# Design review: an antibody Fv against Hanseniaspora late endosomal/lysosomal adaptor and MAPK and MTOR activator 5

The starting design was an antibody Fv whose heavy chain (HC) and light chain (LC) both met the target, late endosomal/lysosomal adaptor and MAPK and MTOR activator 5 from Hanseniaspora. Every structure and binding effect described here was predicted by computation, not measured.

Starting design: VH: EVQLVESGGGLIQPGGSLRLSCAASGLTLSSYATSWVRQAPGKGLEWVSVLYTDGDTYYAGSVKGRFTISRDNSKNTLYLQMNSLRAEDTAVYYCARHDSDTLKMVWGQGTTVTVSS VL: DIQMTQSPSSLSASVGDRVTITCRASQSIGILLNWYQQKPGKAPKLLIYAASSLESGVPSRFSGSGSGTDFTLTISSLQPEDFATYYCQQHYGSPPLTFGPGTKVDIK

Target, possibly one domain of the protein: MSVDLQQIDLTKLIPHAIGHIAFDENKKIVNCSGIGIERSKNLEEIDQLNDIEVEDNFALIEQGPVKIYIYRNEGQTVAVYSYTGN

Numbering runs sequentially along each chain rather than by an antibody scheme, and binder residues are marked HC or LC.

The HC mainly faced a charged helical stretch of the target. HC A33, Y52 and H98 lay against target E38, HC S100 and D101 engaged target R39, and HC Y52, T53, D54 and D56 gathered around target K41. A more hydrophobic patch, made of target I18, G34, I35 and Y83, was covered by HC L103 together with LC I31, L32, A50, S53 and Y92.

## 1. HC L103I

HC L103I scored level with the starting design and was not kept. The CDR-H3 leucine had rested on target I18 and Y83, whereas isoleucine only grazed target I35. Contacts shifted elsewhere too: HC T53 and D54 lost their hydrogen bonds to the backbone of target K41, while HC D54 gained a salt bridge to its side chain. Gains and losses may have cancelled.

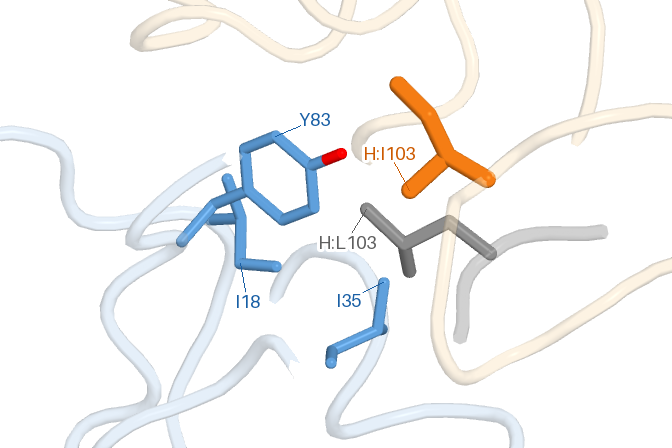
HC L103I, with the old side chain in gray, the new one in orange, and target I18, I35 and Y83 in blue. Each close-up shows one of several predicted models, with close polar atoms joined by dashes; some don't hold up in repeat predictions, and the text doesn't count them.

## 2. HC D101F

With HC D101F, computed binding stayed about the same, so the starting design remained the running best. This CDR-H3 position traded a salt bridge with target R39 for packing against target R39 and Q63. An aromatic ring can lie along an arginine side chain, which may have made up for the missing charge pair.

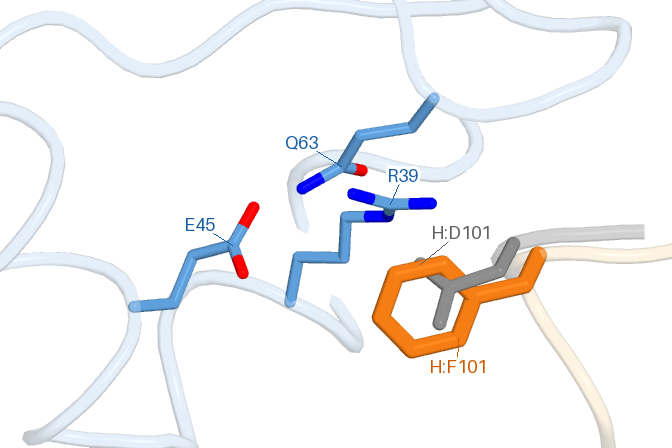
HC D101F beside target R39, E45 and Q63.

## 3. HC Y52R

HC Y52R brought a large predicted loss and was dropped. The CDR-H2 tyrosine had lain against target E38 and K41. The arginine design could not be placed reliably on the target, so its contacts are unknown. Replacing a flat ring with a flexible positive side chain next to a lysine is a plausible cause, though only an inference.

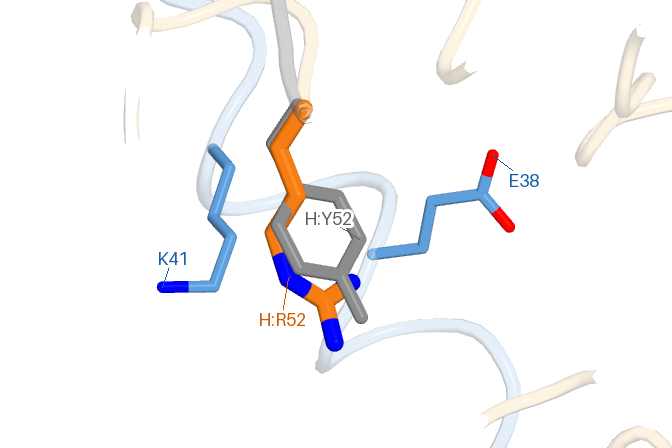
HC Y52R laid onto the earlier design's pose, with target E38 and K41.

## 4. LC I31L

LC I31L made no real difference to the prediction, and isoleucine stayed. In CDR-L1, leucine kept the contact with target Y83 but exchanged target I18 for H16, and the backbone hydrogen bond between HC D54 and target K41 disappeared. The position seemed to accept either shape of aliphatic side chain.

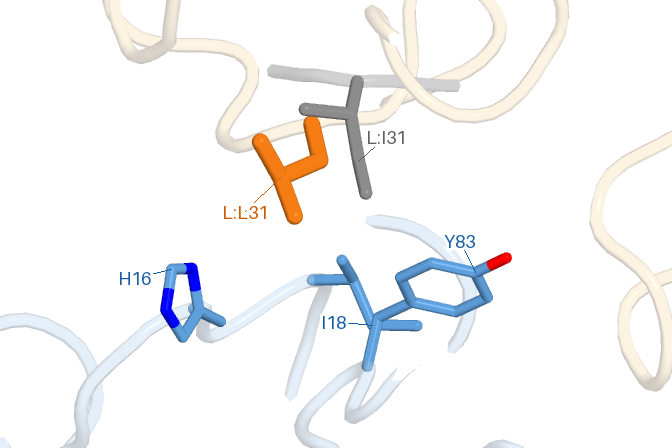
LC I31L with target H16, I18 and Y83.

## 5. LC Y92T

LC Y92T came out even with the running best and was not carried forward. The CDR-L3 tyrosine had leaned on target G34, while the smaller threonine just brushed target G34 and I37. HC H98 gained a hydrogen bond to target E38. Either the ring had contributed little, or that new bond offset its removal.

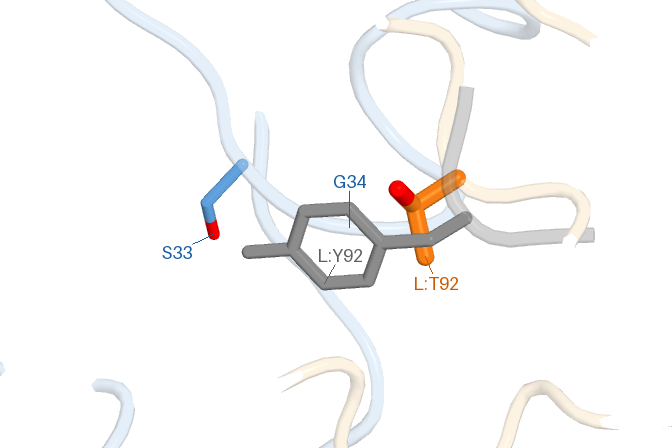
LC Y92T near target S33 and G34.

## 6. LC G30Y

LC G30Y scored far above the starting design and became the running best. Glycine at this CDR-L1 position had made no lasting contact with the target. Tyrosine spread across target T11, A17, I18, G19 and G34 and formed a hydrogen bond with target S33.

Glycine and alanine leave the backbone accessible, so a broad ring can settle close to such a surface. The gain probably came from covering this unused area beside the hydrophobic patch while also finding a polar partner.

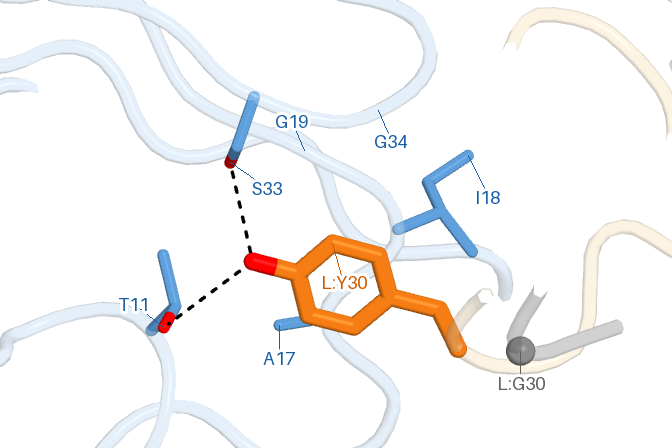
LC G30Y with target T11, A17, I18, G19, S33 and G34.

## 7. LC Y92N

Added to the new running best, LC Y92N left computed binding essentially unchanged and was set aside. With LC Y30 present, LC Y92 had made only glancing contact with target G34, I35 and I37, and asparagine did likewise. LC Y30 lost its contact with target G19 at no evident cost.

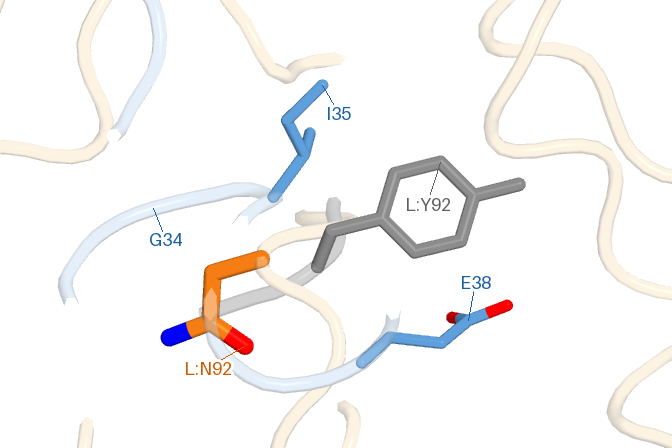
LC Y92N alongside target G34, I35 and E38.

## 8. LC Y92H

LC Y92H was neither superior nor inferior by the score, so the running best stood. Where tyrosine had skimmed the surface, histidine settled against target G34 and hydrogen-bonded to its backbone. HC Y58 also gained a hydrogen bond to target K41. Such bonds replace ones to water, which may be why they yielded no net predicted gain.

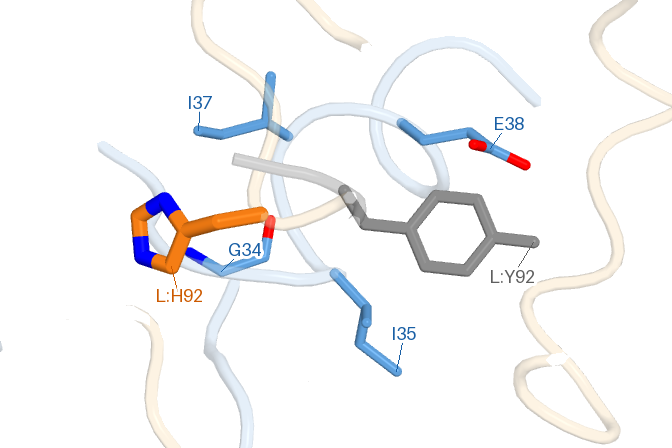
LC Y92H with target G34, I35, I37 and E38.

## 9. LC Y49I

The framework substitution LC Y49I scored about the same as the running best and was not adopted. Tyrosine had scarcely reached target Y83, whereas isoleucine packed against it, as LC S53 now did too. LC Y30 again lost target G19. Closer packing around target Y83 did not move the prediction in this design.

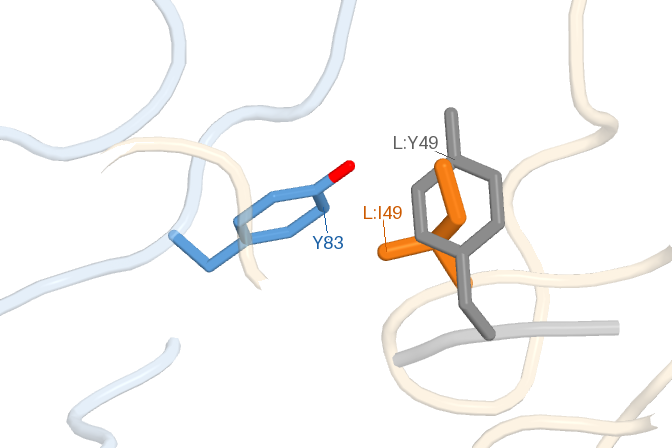
LC Y49I next to target Y83.

## 10. LC Y92F

LC Y92F came out ahead in the prediction and joined LC G30Y in the running best. Tyrosine's marginal contacts gave way to packing of phenylalanine against target I35 and E38. HC S100 also reached target I35, although LC S53 lost its hydrogen bond to target Y83.

The two side chains differ only by a hydroxyl. Removing it may have let the ring seat against the helix without burying a polar group, a fit that the polar threonine, asparagine and histidine had not achieved.

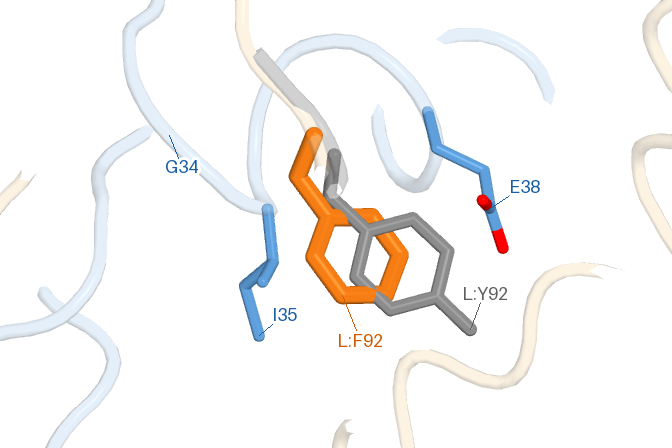
LC Y92F facing target G34, I35 and E38.

## 11. LC F92P

Computed binding went down with LC F92P, and phenylalanine was retained. Proline still touched target I35 and E38. HC S100 lost a hydrogen bond to target R39, but HC H98 and LC S53 gained ones to target E38 and Y83, respectively. The contacts alone do not explain the result, though proline's smaller surface or constrained backbone may have mattered.

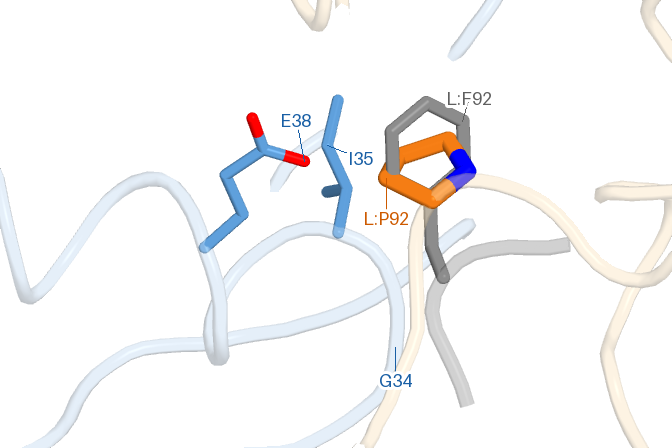
LC F92P with target G34, I35 and E38.

## 12. LC F92W

LC F92W was inferior by the score and was not kept. Tryptophan left target I35 and E38 for target I18, G19, S33 and G34, making a backbone hydrogen bond with the last. Those residues were already served by LC Y30. The larger ring perhaps did not fit where phenylalanine had sat, and its new contacts did not compensate.

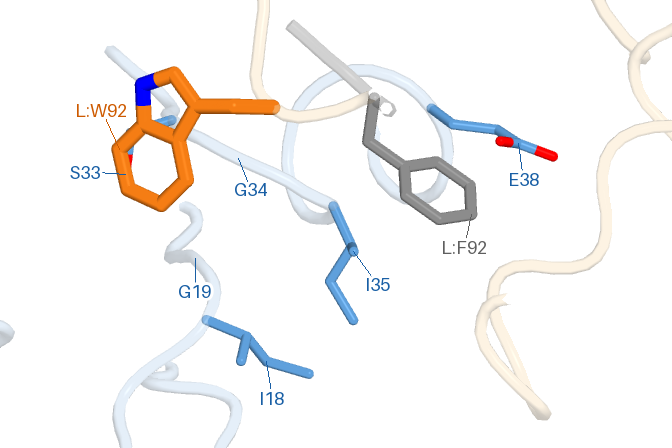
LC F92W among target I18, G19, S33, G34, I35 and E38.

## 13. LC L32M

LC L32M scored below the running best, which kept its leucine. That CDR-L1 side chain had spanned target I18, G34 and I35, but methionine held only target I18. New hydrogen bonds from HC H98 to target E38 and from LC S53 to target Y83 did not make up the difference. The unbranched chain probably filled this spot less well.

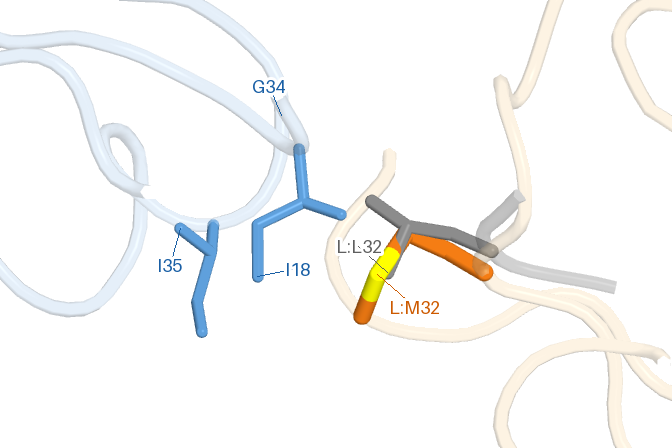
LC L32M beside target I18, G34 and I35.

## 14. LC L32I

LC L32I came out far behind in the prediction and was discarded. Isoleucine touched target I18, G34 and I35 just as leucine had, so its own contacts do not account for the loss. Its neighbours changed, however: LC Y30 lost target G19, and LC F92 exchanged target E38 for G34. Branching closer to the backbone may have disturbed both rings, although losing target G19 had been harmless in earlier designs.

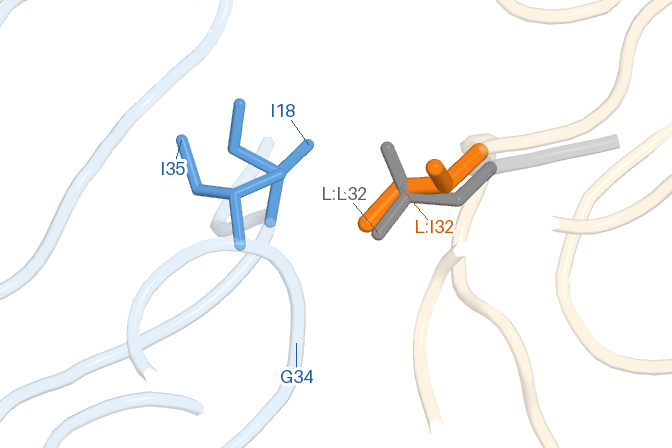
LC L32I with target I18, G34 and I35.

## 15. HC D101S

HC D101S produced neither a predicted gain nor a loss, and aspartate stayed. The salt bridge to target R39 vanished, leaving serine in faint contact with target R39, P65 and V66. Together with HC D101F, this suggested that the charge pair added little, as is common when a salt bridge competes with water.

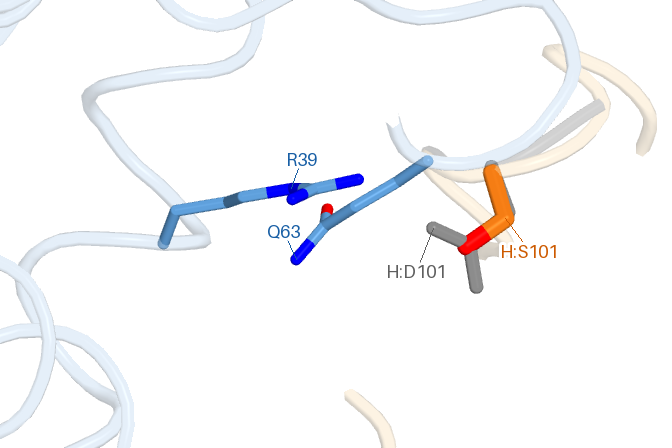
HC D101S near target R39 and Q63.

## 16. LC Y30G

The reversion LC Y30G sent computed binding sharply down, so tyrosine remained. Glycine kept none of the packing on target T11, A17, I18, G19 and G34, nor the hydrogen bond to target S33. LC F92 also moved from target I35 and E38 to G34. This suggested that LC Y30 both supplied its own contacts and helped position the phenylalanine.

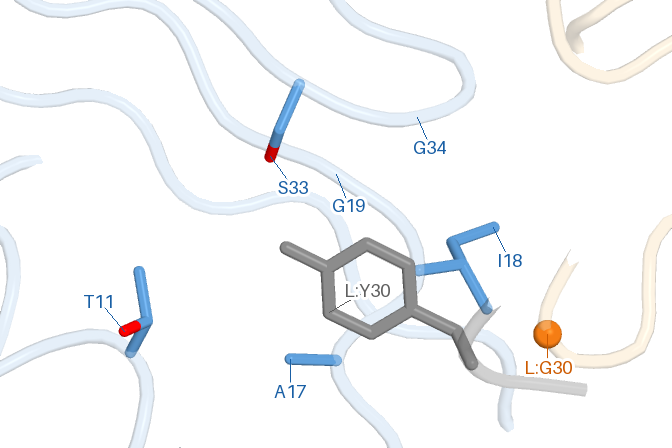
LC Y30G with target T11, A17, I18, G19, S33 and G34.

## The final design

The best design overall was LC G30Y + LC Y92F, with the HC unchanged. It scored far above the start, and its interface was predicted with moderate confidence.

Final design: VH: EVQLVESGGGLIQPGGSLRLSCAASGLTLSSYATSWVRQAPGKGLEWVSVLYTDGDTYYAGSVKGRFTISRDNSKNTLYLQMNSLRAEDTAVYYCARHDSDTLKMVWGQGTTVTVSS VL: DIQMTQSPSSLSASVGDRVTITCRASQSIYILLNWYQQKPGKAPKLLIYAASSLESGVPSRFSGSGSGTDFTLTISSLQPEDFATYYCQQHFGSPPLTFGPGTKVDIK

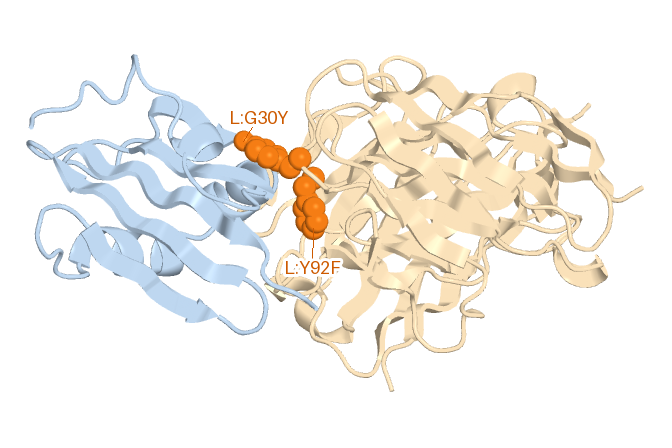
The whole final complex, with the target in pale blue, the binder in pale orange, and the side chains from LC G30Y + LC Y92F as orange spheres.

## What this target wants from a binder

The predictions favored a closely fitted LC cluster over target I18, G34 and I35. Tyrosine at LC 30 gave the largest predicted gain, covering the surface around target A17 and G19 and bonding to target S33. LC 32 did best as leucine, with methionine behind and isoleucine far behind. With LC Y30 in place, LC 92 favored phenylalanine against target I35 and E38. Polar replacements there only matched tyrosine, and proline and tryptophan fell short of phenylalanine.

On the charged helix, the predictions favored keeping HC Y52 against target E38 and K41. HC D54 and D56 formed salt bridges with target K41 in the final design, but neither was varied. HC 101 did not need its charge, and HC 103, LC 31 and LC 49 each tolerated the one aliphatic alternative tried.

The choices to avoid, by these predictions, were above all glycine at LC 30, isoleucine at LC 32 and arginine at HC 52. Extra hydrogen bonds did not reliably raise computed binding, which appeared to depend more on side-chain shape within the LC cluster.